Reading an antibody interface on a Fusibacter nucleotidyltransferase domain-containing protein

The starting design is an antibody Fv, paired heavy-chain and light-chain variable domains, set against a nucleotidyltransferase domain-containing protein from an unclassified Fusibacter. The target sequence may cover only one domain. All structures here, and every gain, loss or tie in binding, are computed rather than measured.

Target: MIQNLLQTITPDTILLFGSLVNGQVNDDSDIDLLVVWDENSHLSHSKRRQLLRKSIGLVNFPIDIITCTQDELTKAYSDENSFTHAIIDESEVLYGRLNLTN

Starting design: VH: EVKLEESGGGLVQPGGSMKLSCATSGFSSDKDIMDWVRQSPEKGLEWVAEILGRDLNYATYYAESVKGRFTISRDDSKRRVYLQMNTLRAEDTGIYYCTGEPPDGDDIRYWGQGTLVTVSA VL: DVVMTQTPLSLPVSLGNQASISCRSSQSLVDSDGDLMLHWYLQKPGQSPKLLIYKATNRYSGVPDRFSGSGSGTDFTLKISRVEAEDLGVYFCSQDFYSPITFGSGTKLEIK

Backbone model:
């Protein structure tokens, strides 16, 4: 899955979060990914999401993907009440490096 | 079924304020993307503001012509998107549409019927 | 922002005749898969814009086959093979590949 994505796009960071990281894994567990991706920051948010979904291709299990630019990540992390702040503290880096500062 | 319905338009004096509401159904509050687009005879269709879903931290974006005067917001428990318009000007006159893109596999943008805002002395 | 230039602005036509509307974008609208991220809308009097053609060539559900779209990169065309009274209104092209969404100025299709 990640190898297919890396053959199609060049993300800066891929994070795993949710039940697969916090130890609450069951048969219905989703794969939850945050993809930090600056390369296409000029595209609409809808299009960026669409391109990521296409890059992963067909998978046999539930997958949930969110994407942001590095600047969007940094701004969201500085807000202690944001969704991104909540998931980053419980995330695992699958690719690249996590940068939380500008 | 995806449905959008705007309300709250009307007549307002320059410098005044007005709040538009958009009732949404068939959207996912965690990932959907919601926009306001306005239409006037002079400028045609013009994007106004965008708000992202919860998973994208409800981030907001504004056209330069409305920045500082308009605020887009959403209340997911009520399934509504709002546009607070302050310091209204004559050039803000137009029909305001709520639009949205449901997440995951849907390439279709949906539109409401619009609500007329008239800014006139 | 991506500028969408639409011509003509007014298109008088006799019923039964063909109509052709042009839309040009200031930047390429081709995505990495070859999809053309340009859409056509029809706005009838008193109504909101209604989707007609998406991704340049695909008719939306319920749209008659007398409507067809074509184009490449930056140049797009909407054709109506035989204009009927229900086709009258203002046609808009729009792009949503780049942020923000932008629109053409509209083409008013009207009886000659």
């Amino acid at each position: 899955m990640i190898q297919n994505l890396l053959q199609t796009i060049t993300p800066d960071t891929i994070l795993l979060f949710g039940s697969l990281v916090n130890g609450q894994v069951n048969d219905d567990s989703d794969i939850d990914l945050l993809v930090v991706w600056d390369e296409n920051s000029h595209l609409s948010h809808s299009k960026r999401r669409q391109l990521l979904r296409k890059s992963i291709g067909l998978v046999n299990f539930p997958i949930d993907i969110i994407t942001c630019t590095q600047d969007e990540l940094t701004k969201a992390y500085s807000d202690e009440n944001s969704f991104t702040h909540a998931i980053i503290d419980e995330s695992e880096v699958l690719y690249g490096r996590l940068n939380l500062t500008n | 079924e995806v449905k959008l319905e705007e309300s709250g338009g009307g007549l307002v004096q320059p410098g005044g304020s007005m709040k538009l509401s958009c009732a949404t159904s068939g959207f996912s509050s965690d990932k959907d993307i919601m926009d306001w687009v306005r239409q006037s005879p002079e400028k045609g269709l013009e994007w106004v503001a965008e708000i992202l879903g919860r998973d994208l931290n409800y981030a907001t974006y504004y056209a330069e012509s409305v920045k500082g005067r308009f605020t887009i917001s959403r209340d997911d428990s009520k399934r509504r998107v709002y546009l607070q318009m302050n310091t209204l000007r004559a050039e803000d006159t137009g029909i305001y549409y709520c639009t949205g893109e449901p997440p995951d596999g849907d390439d279709i943008r949906y539109w409401g019927q619009g609500t007329l805002v008239t800014v006139s002395a | 922002d991506v500028v969408m230039t639409q011509t003509p602005l007014s298109l008088p036509v006799s019923l039964g005749n063909q109509a052709s509307i042009s839309c040009r974008s200031s930047q390429s609208l081709v995505d990495s898969d070859g999809d053309l991220m340009l859409h056509w809308y029809l706005q009838k009097p008193g109504q909101s814009p209604k989707l007609l053609i998406y991704k340049a060539t695909n008719r939306y559900s319920g749209v008659p086959d007398r409507f067809s779209g074509s184009g490449s990169g930056t140049d797009f065309t909407l054709k109506i093979s035989r204009v009927e009274a229900e086709d009258l209104g203002v046609y808009f092209c729009s792009q949503d590949f780049y942020s923000p969404i932008t629109f053409g100025s509209g083409t008013k299709l009207e009886i000659k």

Numbering runs sequentially along each chain, not by an antibody scheme. The light chain lies along target H42 to K54, where its aspartates pair with K47 and K54. The heavy chain meets the same helix through CDR-H3, reaches target D64 through CDR-H1, and lays CDR-H2 against I66, F83 and T84. Each step is compared with the parent sequence, meaning the best design so far.

1. Light-chain D35Y replaces a CDR-L1 aspartate that forms a salt bridge with target K54. Given this substitution, the antibody is predicted to bind better. The tyrosine packs against target Q50 and K54, suggesting that covering the stems of these long side chains is worth more than an exposed charge pair. D35Y is carried forward.

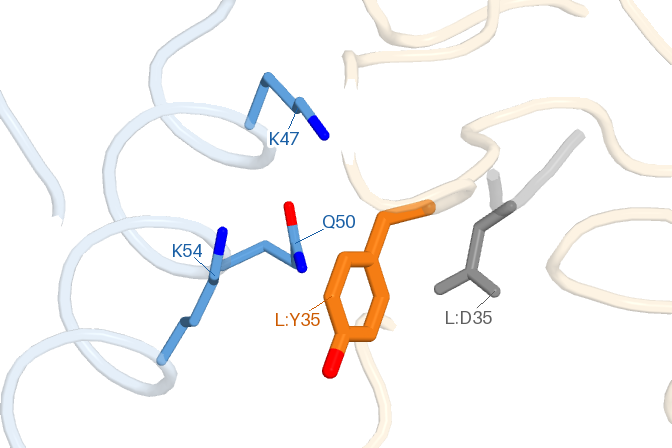
Light-chain D35Y near target K47, Q50 and K54, with the old side chain gray, the new one orange and target residues blue. Each close-up shows one of several predicted models, with close polar atoms joined by dashes; the discussion ignores those that don't recur across predictions.

2. Heavy-chain D55G removes an aspartate lying against target F83 and near the like-charged D64, while light-chain Y98W enlarges a ring resting on target H42 and L43. The pair is predicted to weaken binding and is dropped. Tryptophan keeps the same partners and the glycine backbone bonds to target T84, but heavy-chain N57 loses hydrogen bonds to F83 and T84. A more flexible CDR-H2 may be responsible.

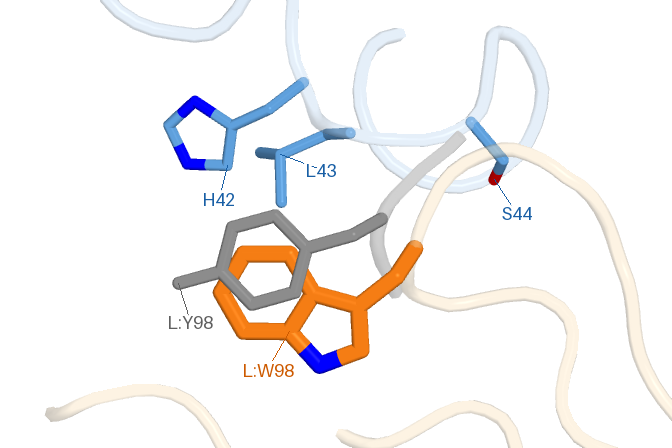
Light-chain Y98W beside target H42, L43 and S44.

3. Heavy-chain L52F changes a leucine touching target H45, and heavy-chain D55L replaces the aspartate near target D64 and F83. Together they tighten modelled binding, and both join the parent sequence. F52 stays on H45, while L55 packs against target F17 and I66 and bonds to T84 through its backbone. Filling a hydrophobic patch while removing charge repulsion is a plausible explanation, though neither substitution is tested alone.

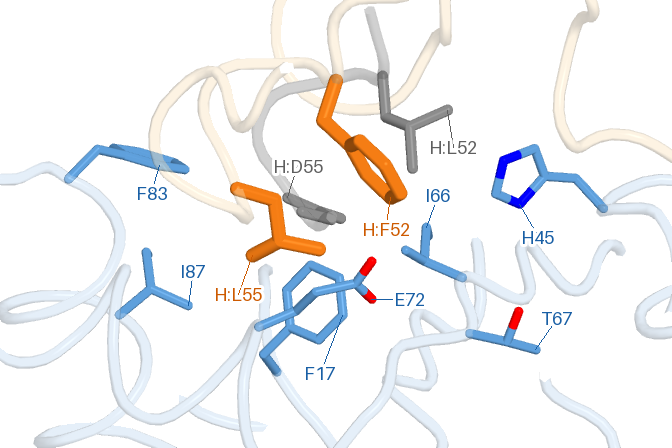
Heavy-chain L52F and D55L, with the old binder laid onto the new pose, among target F17, H45, I66, E72 and F83.

4. Heavy-chain L56F enlarges a leucine resting on target C68, and light-chain Y98T removes the ring from target H42 and L43. The computed effect is a large reduction in binding, so neither is kept. F56 reaches target L34 and I66 as well as C68, but heavy-chain L55 loses F17, and T98 only grazes its surroundings. Crowding in CDR-H2 and lost packing in CDR-L3 could both contribute.

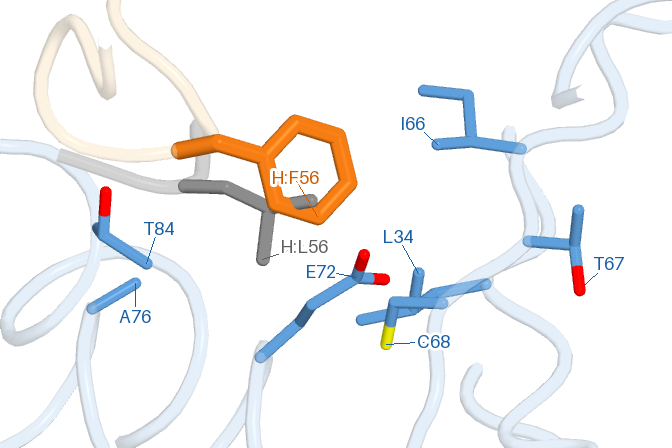
Heavy-chain L56F among target L34, I66, C68 and A76.

5. Heavy-chain L56F again replaces the leucine on target C68, now with heavy-chain K31D, which reverses a charge paired with target D32 and D64. Binding is expected to weaken sharply, and the parent sequence stands. F56 again spreads onto more of the target, but heavy-chain D31 has only a backbone bond to R49 and contact with I66. An acid probably suits this acidic spot poorly, although L56F shares the suspicion.

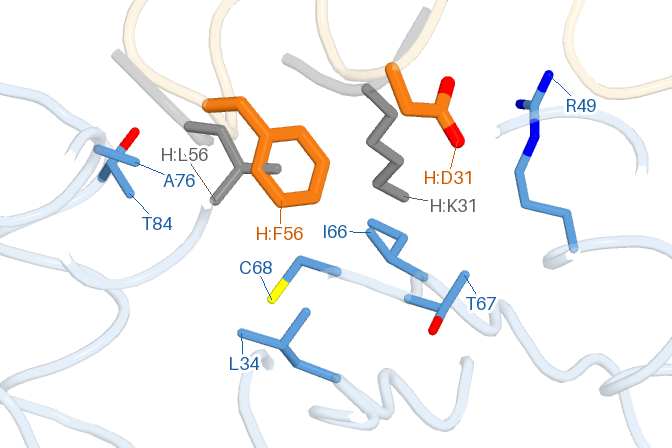
Heavy-chain K31D and L56F near target L34, R49, I66 and C68.

6. Heavy-chain L56A shortens the leucine on target C68, and heavy-chain D104N neutralizes a residue whose backbone bonds to target R53. The variant is modelled as a severely compromised binder and is discarded. It settles into no reliable pose, so there are no new contacts to interpret. Lost hydrophobic bulk at position 56 is only a guess at the cause.

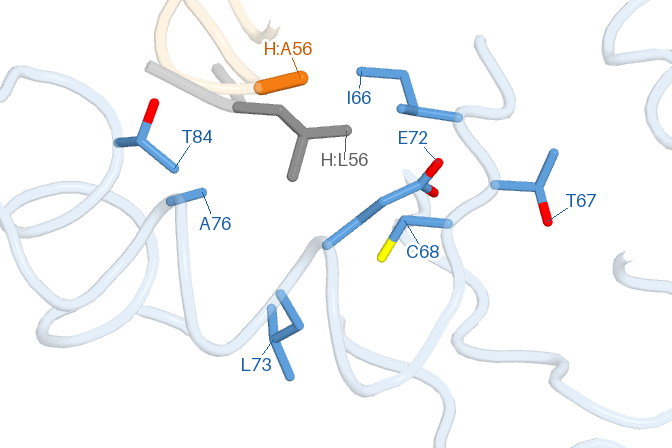
Heavy-chain L56A near target I66, C68, L73 and A76.

7. Light-chain F97L replaces a ring that lies against target L43 and K47, at a position bonded backbone to backbone with S44. With leucine here, the antibody is predicted to bind worse, so phenylalanine stays. Leucine keeps all three partners, leaving the result unexplained locally. Several heavy-chain contacts disappear, including E50 with target H45, which may reflect a small shift in pose.

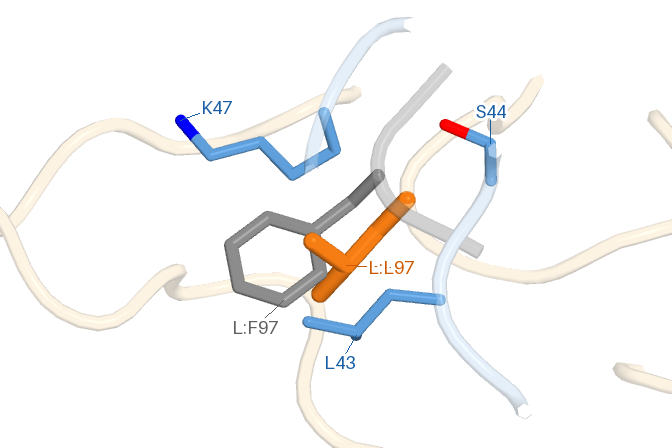
Light-chain F97L beside target L43, S44 and K47.

8. Heavy-chain P103D changes a proline whose backbone bonds to target R53, and light-chain Y98H changes the ring on target H42 and L43. The pair is predicted to weaken binding greatly and is rejected. D103 gains a salt bridge with R53, but H98 makes only faint contact, and heavy-chain K31 loses its salt bridge with target D32. The new charge pair apparently cannot offset these losses.

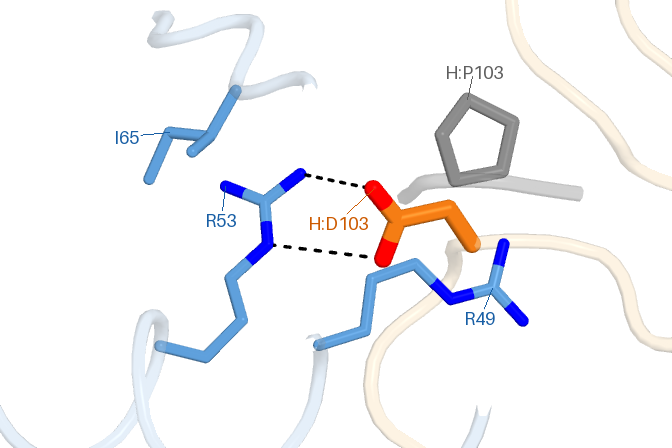
Heavy-chain P103D near target R49, R53 and I65.

9. Heavy-chain R54V replaces an arginine that packs on target F83 and bonds to T84 through its backbone, while light-chain F97K replaces the ring on target L43 and K47. Together they loosen modelled binding and are not retained. V54 keeps the T84 bond but trades F83 for I87, and K97 keeps L43 and S44 but loses K47. Reduced coverage of F83, which heavy-chain D30 also leaves, may matter.

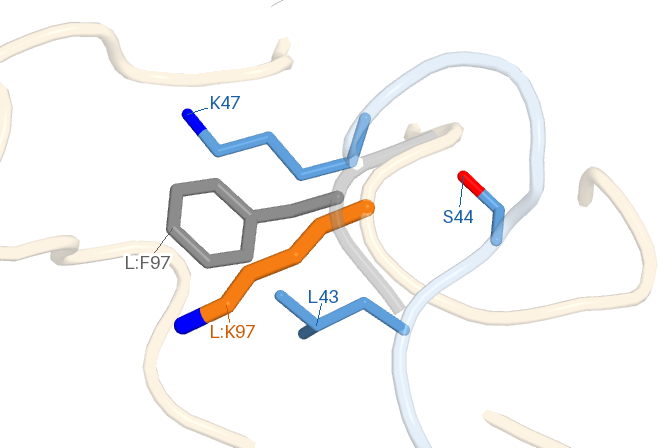
Light-chain F97K beside target L43, S44 and K47.

10. Heavy-chain P103V and D104S change adjacent CDR-H3 residues whose backbones both bond to target R53. The computed effect is an improvement, and both enter the parent sequence. V103 keeps its R53 bond and adds packing against target R49 and D64, while S104 merely brushes D64. An uncharged side chain may fit well between these opposite charges, though the two substitutions are not separated.

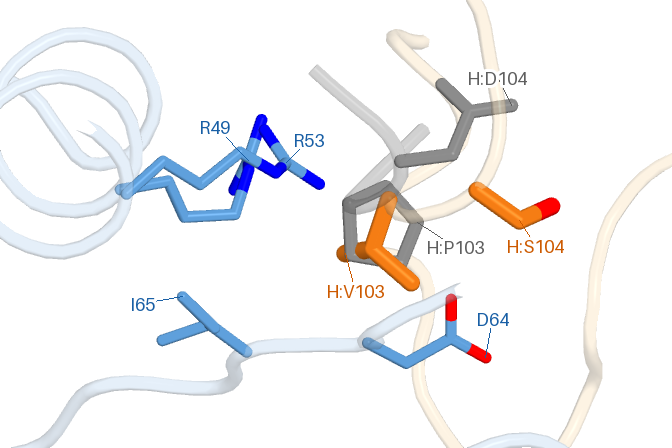
Heavy-chain P103V and D104S near target R49, R53, D64 and I65.

11. Heavy-chain E50S shortens a glutamate hydrogen-bonded to target H45, and heavy-chain V103E puts a charge in place of the valine against target R49 and D64. Binding is expected to weaken, so the parent sequence is unchanged. S50 has no lasting target contact. E103 gains a salt bridge with R53 and a bond to the I65 backbone, but sits close to the like-charged D64. That repulsion, the lost H45 bond, or both may outweigh the gains.

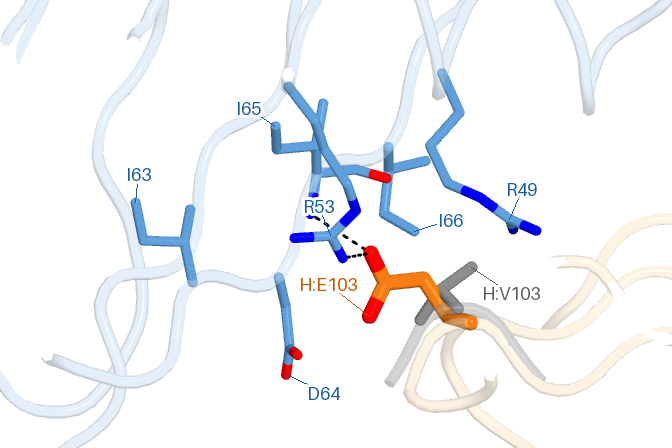
Heavy-chain V103E among target R49, R53, D64 and I65.

12. Light-chain D33T replaces an aspartate paired with target K47 and touching L51 and K54, while light-chain D96H changes a residue whose backbone bonds to target S44. The variant is modelled as roughly equivalent to the parent sequence, which is retained. T33 hydrogen-bonds to K47 and Q50, perhaps compensating for the salt bridge. H96 keeps the S44 bond, which needs no particular side chain.

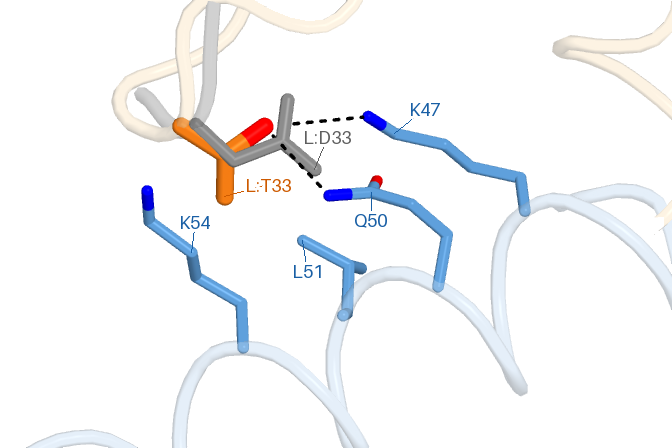
Light-chain D33T near target K47, Q50, L51 and K54.

13. Heavy-chain S104D restores aspartate where serine brushes target D64, and light-chain F97Y adds a hydroxyl to the ring on target L43 and K47. The antibody is predicted to bind much as before, and neither is adopted. Y97 keeps the phenylalanine's contacts, while D104 lies near the like-charged D64 without evident cost. This hints that valine contributes more than serine in step 10.

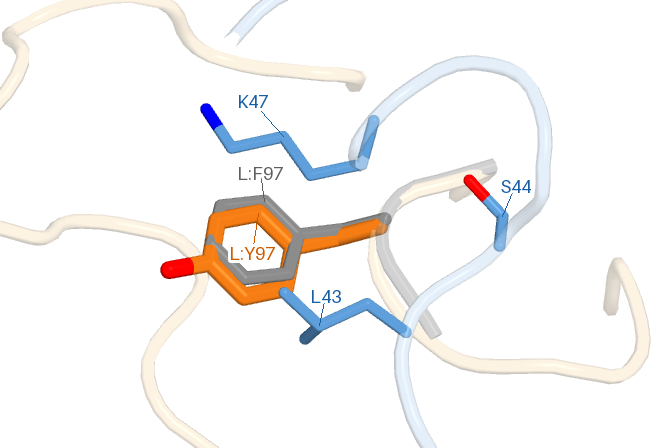
Light-chain F97Y beside target L43, S44 and K47.

14. Light-chain D31Y and D33N replace two aspartates that both form salt bridges with target K47. The pair is predicted to leave binding about unchanged and is not carried forward. Y31 hydrogen-bonds to target N40 and packs against L43 and L51, while N33 keeps only a backbone bond to K54. New packing seems able to stand in for the lost charge pairs.

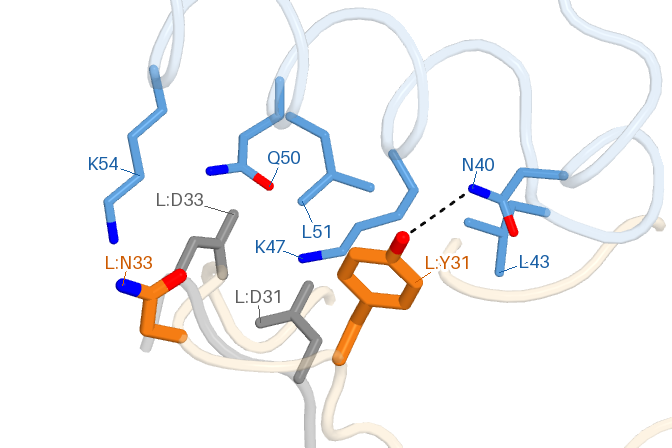
Light-chain D31Y and D33N among target N40, L43, K47, L51 and K54.

15. Heavy-chain R54E reverses the charge of the residue on target F83 and T84, and light-chain M37S shortens a methionine against target S46 and K47. Together they roughly preserve modelled binding, and the parent sequence stays. E54 keeps both contacts, and S37 hydrogen-bonds to K47. Considered alongside valine in step 9, this suggests that reach matters more than charge at position 54.

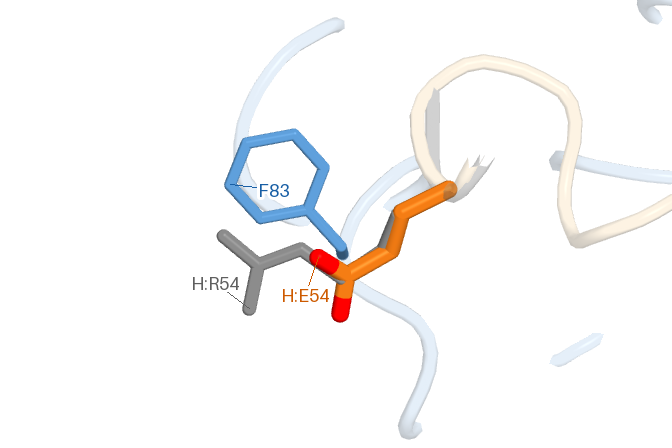
Heavy-chain R54E beside target F83.

16. Light-chain Y35F removes the hydroxyl from a residue that packs on target Q50 and bonds to K47 through its backbone, while light-chain F97K again replaces the ring on target L43 and K47. The computed effect is about neutral, so neither is kept. F35 retains both contacts, suggesting that the hydroxyl is dispensable. K97 holds L43 and S44 but not K47, so a ring at position 97 is evidently not always required.

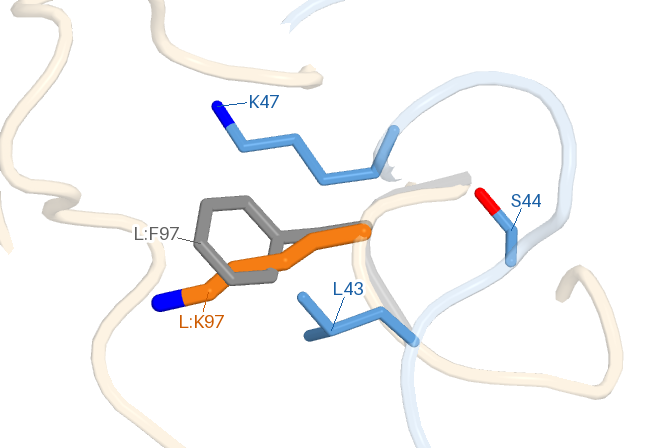
Light-chain F97K near target L43, S44 and K47.

The best design overall comes from step 10 and carries light-chain D35Y with heavy-chain L52F, D55L, P103V and D104S. It is predicted to bind far better than the starting design, with a confidently modelled interface.

Final design: VH: EVKLEESGGGLVQPGGSMKLSCATSGFSSDKDIMDWVRQSPEKGLEWVAEIFGRLLNYATYYAESVKGRFTISRDDSKRRVYLQMNTLRAEDTGIYYCTGEPVSGDDIRYWGQGTLVTVSA VL: DVVMTQTPLSLPVSLGNQASISCRSSQSLVDSDGYLMLHWYLQKPGQSPKLLIYKATNRYSGVPDRFSGSGSGTDFTLKISRVEAEDLGVYFCSQDFYSPITFGSGTKLEIK

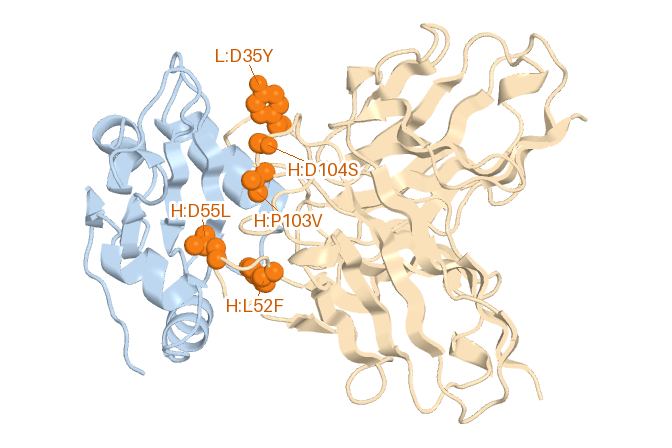
The final complex, with the target pale blue, the binder pale orange and side chains that differ from the start as orange spheres.

What does this target want? The predictions favor uncharged packing at several places, with the caution that most substitutions come in pairs. On the heavy chain, they favor leucine at 55 against target F17, I66 and I87, leucine at 56 against C68 and L73, phenylalanine at 52 against H45, and valine at 103 against R49 and D64. They also favor keeping heavy-chain K31 opposite target D32 and D64, heavy-chain E50 on H45, and a long side chain at 54 over F83.

On the light chain, the predictions favor an aromatic ring at 35 over target Q50 and tyrosine at 98 on H42 and L43. Position 97 bonds to the target S44 backbone and accepts phenylalanine or tyrosine, while leucine fares worse and lysine gives mixed results. Light-chain positions 31, 33, 37 and 96 appear more tolerant.

The predictions argue against an acid at heavy-chain 31 or 103, resizing heavy-chain 56, and shrinking light-chain 98. An added salt bridge or a wider set of contacts does not by itself make a better predicted binder.